The target is acyl carrier protein from Clostridia: MNMITKDVQKIVADLLAVDIEEVTLSARLIEDLNADSLDAVELAMSLEEHFEITVEDDEIERMNSVSDIVETIKRHRPDLEA

The starting binder is an antibody Fv: VH: EVQLLESGGGLVQPGGSLRLSCAASGFTVKKSASMWVRQAPGKGLEWVSGILGEGLIKVYADSVKGRFTISRDNSKNTLYLQMNSLRAEDTAVYYCAYYLFDPKTLTRNAIWGQGTMVTVSS VL: DIQMTQSPSTLSASVGDRVTITCRASQSIGNGLAWYQQKPGKAPKLLIYKASILPSGVPSRFSGSGSGTEFTLTISSLQPDDFATYYCQQYNMPHTFGQGTKVEIK

Here is the predicted structure of the unmutated complex.
Amino acid sequence: MNMITKDVQKIVADLLAVDIEEVTLSARLIEDLNADSLDAVELAMSLEEHFEITVEDDEIERMNSVSDIVETIKRHRPDLEA
Amino acid sequence: EVQLLESGGGLVQPGGSLRLSCAASGFTVKKSASMWVRQAPGKGLEWVSGILGEGLIKVYADSVKGRFTISRDNSKNTLYLQMNSLRAEDTAVYYCAYYLFDPKTLTRNAIWGQGTMVTVSS
Amino acid sequence: DIQMTQSPSTLSASVGDRVTITCRASQSIGNGLAWYQQKPGKAPKLLIYKASILPSGVPSRFSGSGSGTEFTLTISSLQPDDFATYYCQQYNMPHTFGQGTKVEIK
């Protein structure tokens, strides 16, 4: 498991107050992890802080699963892929 | 010090328009969720409209859709509510609010203005 | 729109009482619920978010529980500062409020 995936899973679990075991790559933020409308924005802010990136509004709208988040981070920080 | 200051309220006739402003100071409004909430005299709170992200995601209560427009100028740290086709039932104190989020501690808080009164009457 | 229904509408209590206020959603909202306190002439103050989390500075006598459609705000030992009106709010757009519960001195 690469560092992007591990870090994303931890941020999602901490923000949504769910067990890390529930935060699989296929897990959907709303349907599986019960994210609310504020969680999407706050998640984006947490990812920006951690990865030192800027997440645009249209990217926030496309982050529907944990894997979507990981792909967004990889696009912004290809230097972090192992 | 974190503060919100509403302005633009007043007396207006039915069918008229008002523009409310909410100036934020002491924090940066980038991506903070922001909203307008109103309270008619002696009544409860009613959510009116909100903005998520950098301002592209805007949502309205059914009671104001098509009449009210929310906007935010991030360079001025100011939230706006343009109210058109006003009706007597729009009479209320209008509050602006922001949800503040600390991405380091993953904690949420909220800040509210003290409100501006809008009266829609003949 | 998701309707939020609070009960009771008014509650009379004495200092030291345990106070319980309930909020019911017309459909499941997960844990996307907040509680606010409002005193006359003042703006609301956030007490609880995500159904059960207290923001910094909120006294520990306040607690929240519930998920799905049924939620509870509890004040374990009512203090003089707690006489106020309480509102629940859900965060699945649009962000609707309950109609309020006024806690009055007995």
């Amino acid at each position: 498991m690469n560092m992007i995936t591990k870090d994303v899973q931890k941020i999602v679990a901490d923000l949504l107050a769910v067990d890390i075991e529930e935060v699989t790559l296929s897990a959907r933020l709303i349907e599986d992890l019960n994210a609310d409308s504020l969680d999407a924005v706050e998640l984006a802010m947490s990812l920006e802080e951690h990865f030192e990136i800027t997440v645009e509004d249209d990217e926030i709208e496309r982050m529907n699963s944990v894997s979507d988040i990981v792909e967004t981070i990889k696009r912004h920080r290809p230097d972090l892929e192992a | 010090e974190v503060q919100l200051l509403e302005s633009g309220g007043g007396l207006v006739q039915p069918g008229g328009s008002l523009r409310l402003s909410c100036a934020a100071s002491g924090f940066t409004v980038k991506k903070s969720a922001s909203m307008w909430v109103r309270q008619a005299p002696g009544k409860g709170l009613e959510w009116v409209s909100g903005i998520l992200g950098e301002g592209l995601i805007k949502v309205y209560a059914d009671s104001v859709k098509g009449r009210f427009t929310i906007s935010r100028d991030n360079s001025k740290n100011t939230l706006y509510l343009q109210m058109n086709s006003l009706r007597a039932e729009d009479t209320a104190v209008y509050y602006c609010a922001y949800y503040l989020f600390d991405p380091k501690t993953l904690t949420r808080n909220a800040i509210w203005g003290q409100g501006t009164m809008v009266t829609v009457s003949s | 729109d998701i309707q939020m229904t609070q009960s009771p509408s008014t509650l009379s209590a004495s200092v030291g009482d345990r106070v319980t206020i309930t909020c019911r959603a017309s459909q499941s909202i997960g844990n996307g619920l907040a509680w606010y306190q409002q005193k006359p002439g003042k703006a609301p103050k956030l007490l609880i978010y995500k159904a059960s989390i207290l923001p910094s500075g909120v006294p520990s006598r306040f607690s929240g529980s519930g998920s799905g459609t049924e939620f509870t705000l509890t004040i374990s030992s009512l203090q003089p500062d707690d006489f106020a009106t309480y509102y629940c709010q859900q965060y699945n757009m649009p962000h609707t409020f309950g109609q309020g519960t006024k806690v009055e001195i007995k």

The site is an acidic, largely helical surface, where Asp36, Asp39, Glu42 and Glu48 lie among hydrophobic Leu15, Leu38, Val41 and Met45. Antibody residues are marked heavy or light and numbered sequentially along each chain; unmarked residues are the target's. Every structure and outcome here is computed, and nothing has been measured.

We begin by changing heavy phenylalanine 101 to arginine, heavy arginine 108 to serine and light glycine 30 to valine. The variant ranks far worse than the start and cannot be placed reliably. Heavy Phe101 normally rests against Leu15, Glu42 and Met45, while heavy Arg108 forms salt bridges with Asp36, Asp39 and Glu42. Losing both may leave CDR-H3 unanchored.

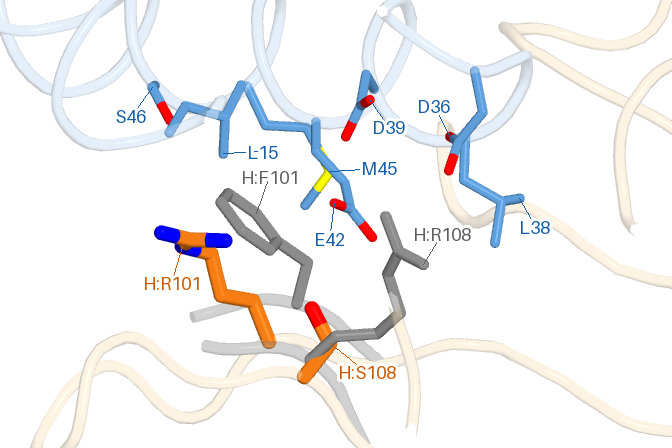
Heavy Phe101 to arginine and Arg108 to serine, overlaid on the earlier pose near Asp39, Glu42 and Met45, with old side chains gray, new ones orange and target residues blue. The close-ups each come from a single predicted structure, whose polar contacts are dashed; only those that persist from model to model count as bonds in the text.

Next, light tyrosine 91 to asparagine ranks far better and becomes the current lead. The smaller residue keeps Leu38 but releases Asp36 and Ser37, which neighbouring light Asn92 picks up. CDR-L3 may simply settle more comfortably, though contacts alone hardly explain so large a gain.

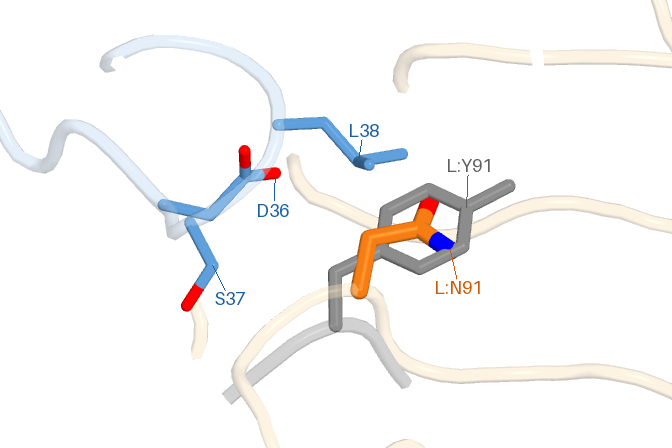
Light Tyr91 to asparagine, with Asp36, Ser37 and Leu38.

Heavy leucine 52 to valine, heavy arginine 108 to lysine and light asparagine 91 to arginine together rank far worse. The valine still touches Val41, and the lysine still pairs with Asp39 and Glu42. But heavy 108 and light 91 both leave Leu38, and CDR-H2 loses hydrogen bonds to Asp57. Preserving charge is apparently not enough.

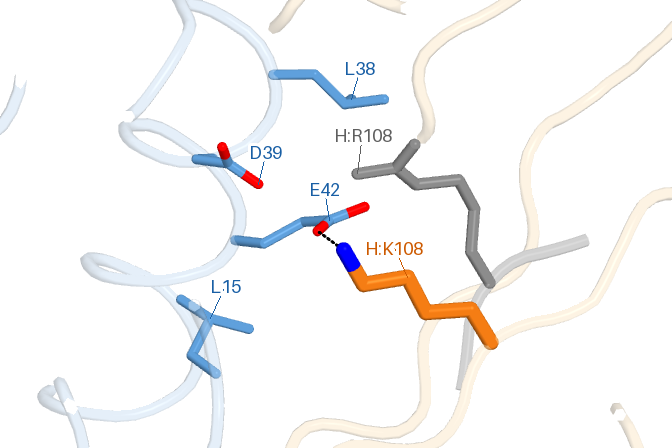
Heavy Arg108 to lysine, with Leu38, Asp39 and Glu42.

Now take heavy glutamate 54 to asparagine, heavy leucine 56 to histidine, heavy proline 103 to isoleucine and light lysine 50 to tyrosine. The result ranks worse. A like-charge encounter with Glu56 disappears, but so do the proline's contact with Met45 and the lysine's salt bridge to Asp39, which may matter more.

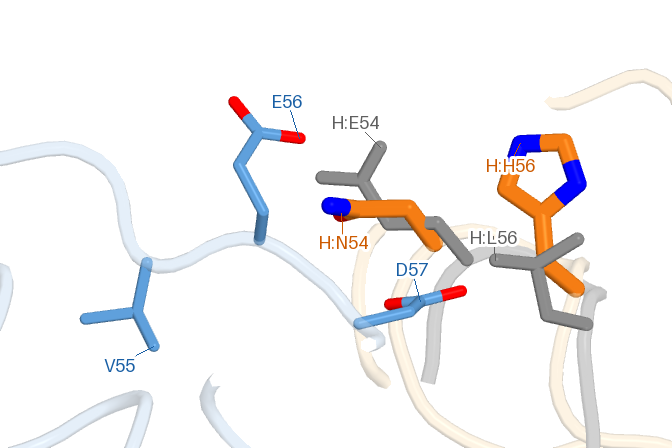
Heavy Glu54 to asparagine and Leu56 to histidine, with Glu56 and Asp57.

With heavy lysine 31 to arginine, heavy glutamate 54 to valine, heavy glycine 55 to lysine and light asparagine 91 to glycine, the ranking holds about level. The arginine, in CDR-H1, pairs with Asp57 as well as Glu48, and the valine reaches Ile60. Lost contacts at Leu38 and from heavy Leu56 may offset these gains.

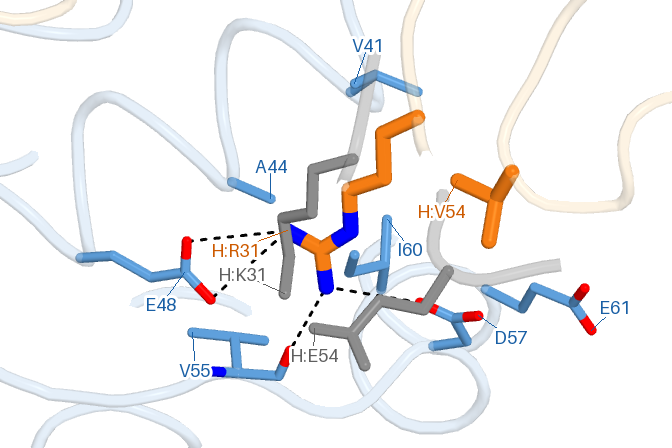
Heavy Lys31 to arginine and Glu54 to valine, with Glu48, Asp57 and Ile60.

Heavy leucine 52 to glutamine, heavy phenylalanine 101 to leucine and light asparagine 92 to glycine give a worse ranking. The glutamine adds a hydrogen bond to the Ser37 backbone, but the glycine gives one up. The leucine misses Leu15 and Met45, suggesting it cannot span the patch the ring covers.

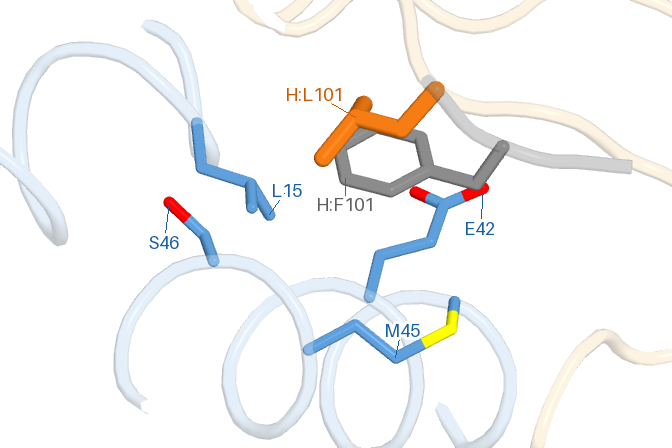
Heavy Phe101 to leucine, with Leu15, Glu42 and Met45.

The next trial combines heavy alanine 33 to phenylalanine, heavy phenylalanine 101 to arginine and heavy leucine 106 to tryptophan, and ranks far worse. The new rings touch Leu38 and Ser46, and the arginine pairs with Asp39 and Glu42. Yet both heavy 101 and heavy Pro103 leave Met45, a hydrophobic contact that extra charge may not replace.

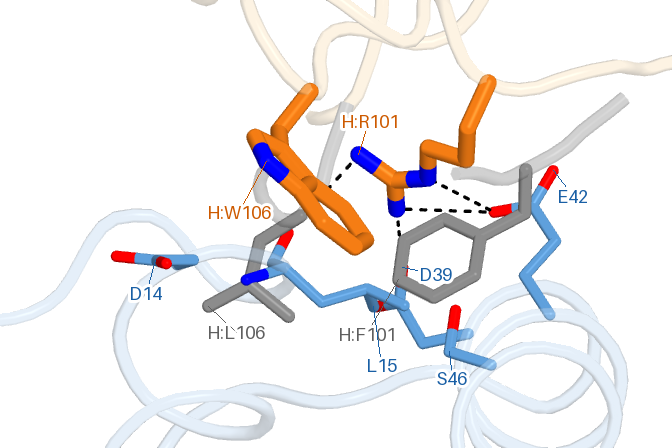
Heavy Phe101 to arginine and Leu106 to tryptophan near Asp14, Leu15 and Glu42, with the old binder overlaid on the new pose.

Changing heavy lysine 31 to arginine, heavy alanine 33 to glycine, heavy glutamate 54 to proline and heavy leucine 56 to glycine leaves the ranking about the same. The arginine again bridges Glu48 and Asp57, and the proline lies against Val41 and Ile60. Other CDR-H2 contacts with Val41, Asp57 and Glu61 fall away, perhaps evening things out.

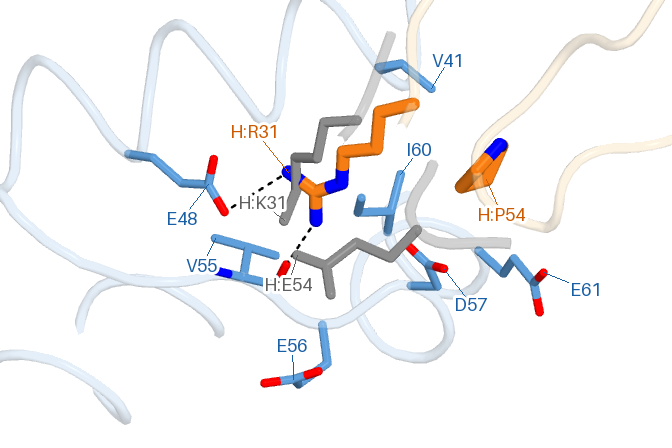
Heavy Lys31 to arginine and Glu54 to proline, with Glu48, Asp57 and Ile60.

Heavy phenylalanine 101 to glycine, heavy arginine 108 to leucine, light asparagine 31 to isoleucine and light histidine 95 to threonine rank far worse. No dependable pose emerges. The ring over Met45, the charge facing Asp39 and Glu42, and the histidine against Leu38 all go at once, so we cannot apportion the damage.

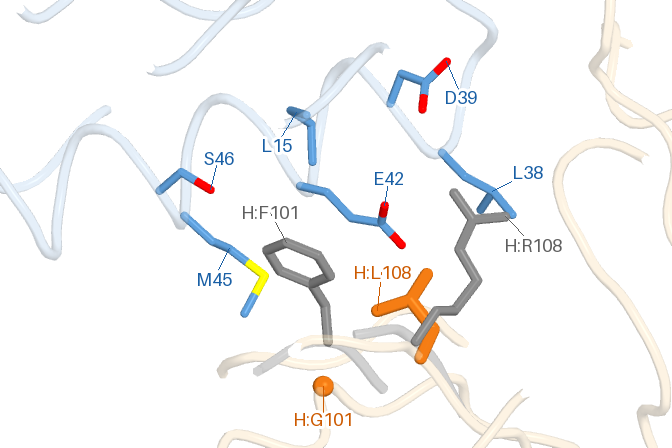
Heavy Arg108 to leucine and Phe101 to glycine, overlaid on the earlier pose near Asp39, Glu42 and Met45.

We then try heavy lysine 31 to leucine, heavy glycine 53 to isoleucine and heavy leucine 56 to lysine, with little change in rank. The Glu48 salt bridge goes, while the isoleucine meets Val41 and Ile60 and heavy Ser32 hydrogen-bonds to Glu42. This edge seems able to trade one interaction for another.

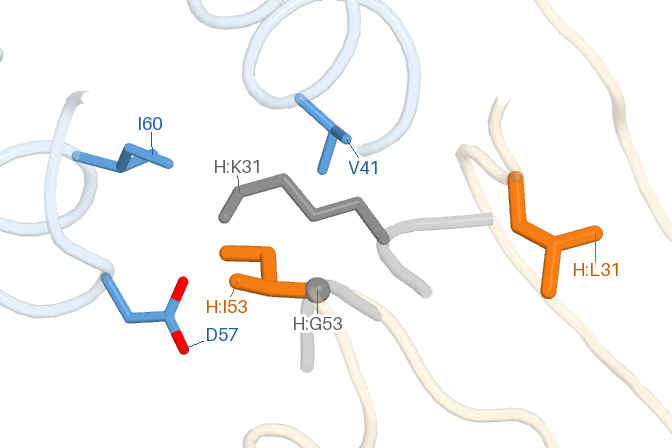
Heavy Lys31 to leucine and Gly53 to isoleucine near Val41, Asp57 and Ile60, with the old binder overlaid on the new pose.

Heavy alanine 33 to methionine, heavy glycine 55 to asparagine, heavy isoleucine 57 to histidine and light asparagine 91 to phenylalanine roughly match the current lead. Contacts with Asp57 and Glu61 fade, but methionine and phenylalanine both meet Leu38, and heavy Lys30 takes over Glu48. A ring at light 91 is tolerable here, so size alone probably doesn't explain asparagine's advantage over tyrosine.

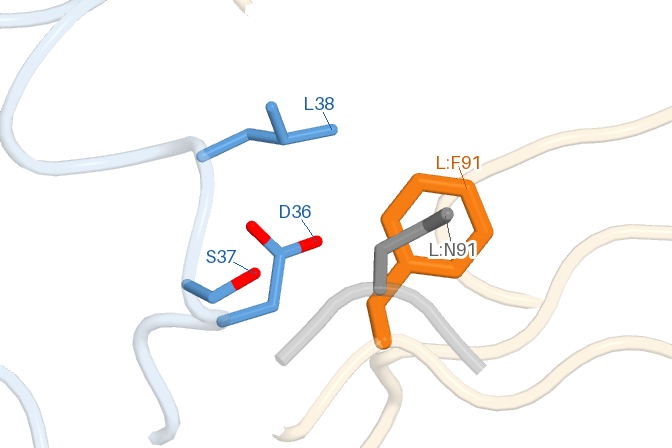
Light Asn91 to phenylalanine, with Asp36, Ser37 and Leu38.

Combine heavy glycine 55 to proline, heavy leucine 56 to phenylalanine, heavy phenylalanine 101 to glycine and heavy arginine 108 to leucine, and the design ranks far worse. Its placement is uncertain. The CDR-H2 substitutions could disturb backbone bonds to Asp57, but every variant without a reliable pose has lost both heavy Phe101 and heavy Arg108.

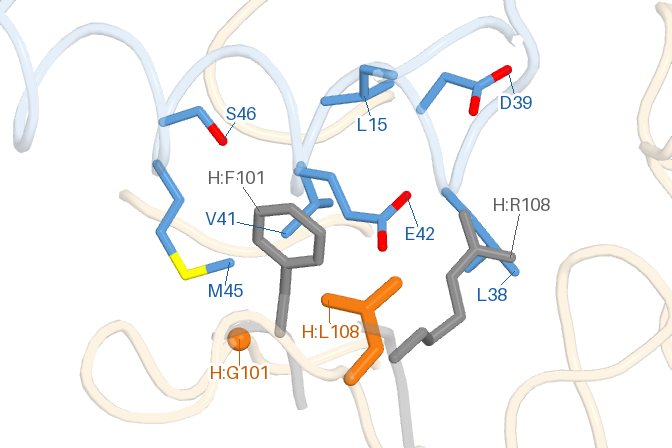
Heavy Arg108 to leucine and Phe101 to glycine, with Leu38, Glu42 and Met45.

Heavy lysine 31 to arginine, heavy alanine 33 to glycine and heavy glutamate 54 to proline return, now with light glycine 32 to asparagine. This ranks better, and all four carry forward. The arginine pairs with Glu48 and Asp57, and the proline puts a nonpolar ring against Ile60. The asparagine, in CDR-L1, touches Asp36 and hydrogen-bonds to the Asn34 backbone. It may be what lifts this above the similar earlier trial, though heavy Leu56 is also retained this time.

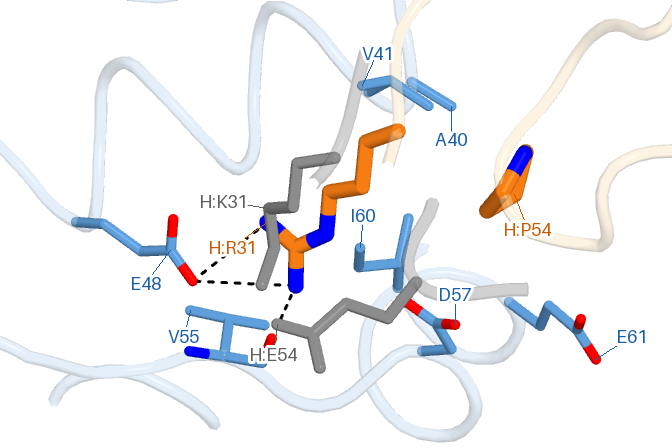
Heavy Lys31 to arginine and Glu54 to proline, with Val41, Glu48, Asp57 and Ile60.

Heavy leucine 52 to phenylalanine, heavy leucine 106 to isoleucine and light isoleucine 53 to valine rank better, giving a new current lead. The ring reaches Ser37 and Leu38, which the leucine only grazed, and heavy Ile106 exchanges Ser46 for Leu15. The valine stays peripheral, so fuller hydrophobic coverage is a plausible reason.

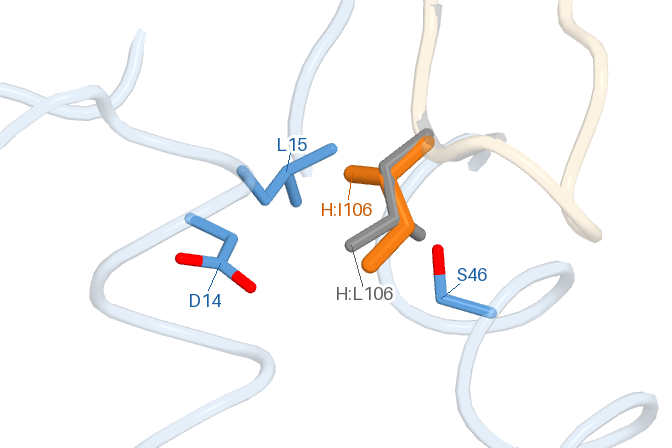
Heavy Leu106 to isoleucine, with Asp14, Leu15 and Ser46.

On its own, light asparagine 91 to glutamate ranks about the same. It brings a negative charge near Asp36 and drops a hydrogen bond to Ser37, while heavy Arg108 loses its Asp36 salt bridge. The contacts don't explain why this costs so little.

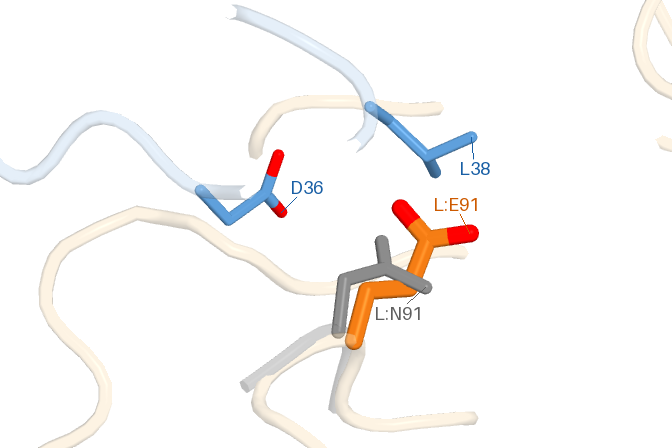
Light Asn91 to glutamate, with Asp36 and Leu38.

For heavy proline 54 to leucine, heavy proline 103 to tyrosine and light asparagine 92 to threonine, the ranking is worse. The leucine adds Val41 and the threonine has no lasting contact. The tyrosine misses Met45, and heavy Ile106 leaves Asp14 and Leu15, suggesting that proline helps hold CDR-H3 in shape.

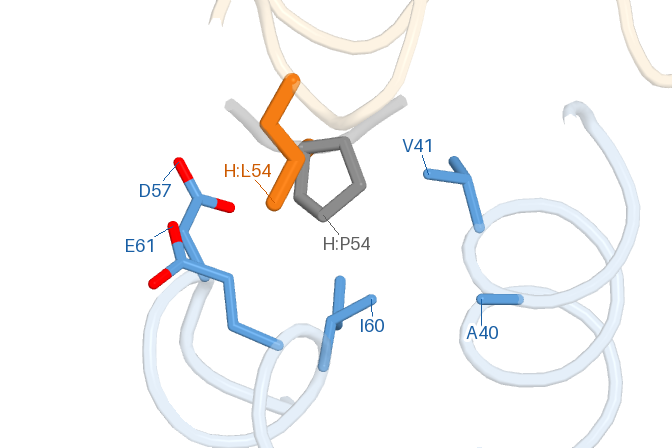
Heavy Pro54 to leucine, with Val41, Asp57, Ile60 and Glu61.

Light isoleucine 29 to valine makes no real difference to the ranking. Neither side chain engages the target, and CDR-L1 seems to tolerate the smaller one.

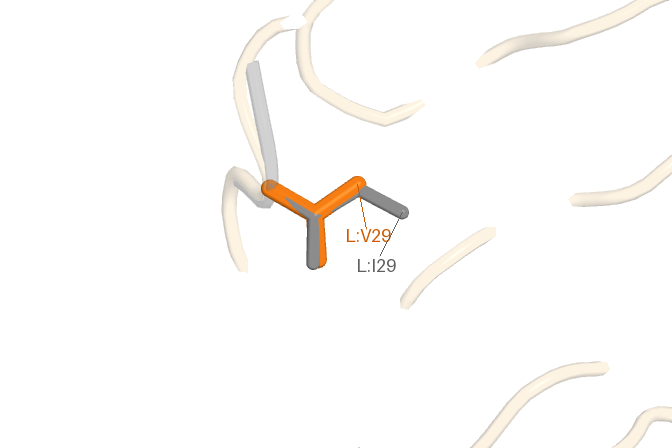
Light Ile29 to valine, with no target residue close enough to draw.

Heavy leucine 56 to glycine ranks level with the current lead. The leucine has already lost its contact with Asp57, and glycine adds none. That indifference lends some support to light Asn32 as the source of the earlier gain.

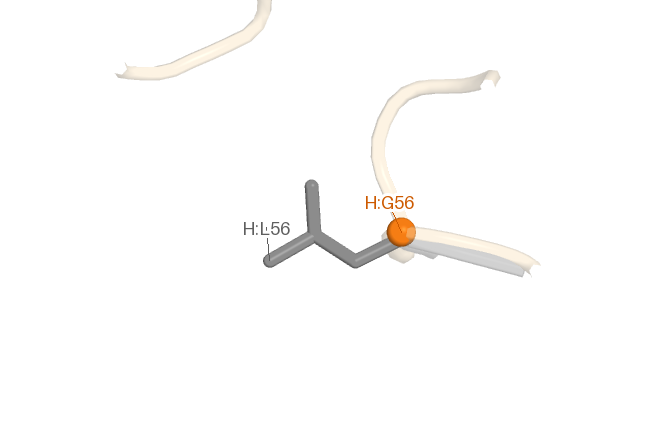
Heavy Leu56 to glycine, with no target residue close enough to draw.

The best design overall ranks far better than the start and has a confidently predicted interface. It carries heavy Arg31, Gly33, Phe52, Pro54 and Ile106, with light Asn32, Val53 and Asn91: VH: EVQLLESGGGLVQPGGSLRLSCAASGFTVKRSGSMWVRQAPGKGLEWVSGIFGPGLIKVYADSVKGRFTISRDNSKNTLYLQMNSLRAEDTAVYYCAYYLFDPKTITRNAIWGQGTMVTVSS VL: DIQMTQSPSTLSASVGDRVTITCRASQSIGNNLAWYQQKPGKAPKLLIYKASVLPSGVPSRFSGSGSGTEFTLTISSLQPDDFATYYCQQNNMPHTFGQGTKVEIK

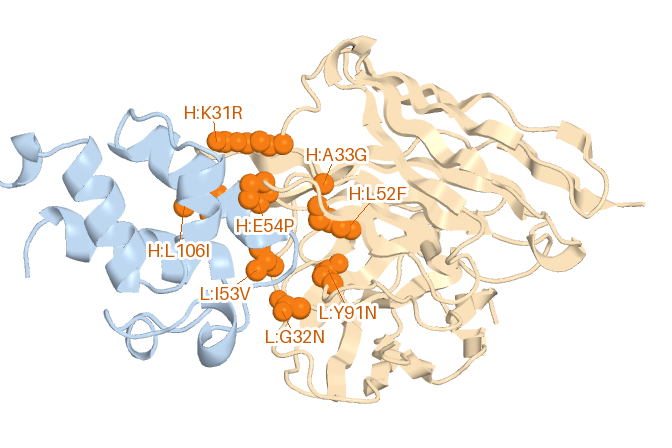
The final complex, with the target pale blue, the binder pale orange and changed side chains as orange spheres.

So what does this target want? The predictions favor a CDR-H3 with an aromatic ring at heavy 101 across Leu15 and Met45, proline at heavy 103 beside Met45, and arginine at heavy 108 facing Asp36, Asp39 and Glu42. Every trial replacing any of these ranks worse, although none changes one alone.

Around that core, they favor nonpolar side chains at heavy 52, 54 and 106, against Leu38, Ile60 and Leu15, and positive ones at heavy 31 and light 50, facing acidic residues. Small polar asparagines suit light 32 and 91 near Asp36. Light 91 tolerates alternatives, but asparagine's advantage over tyrosine there is the only gain traced to a single substitution. Avoid uncovering Met45 or Leu38, and avoid trading the central ring for positive charge just because the target is acidic.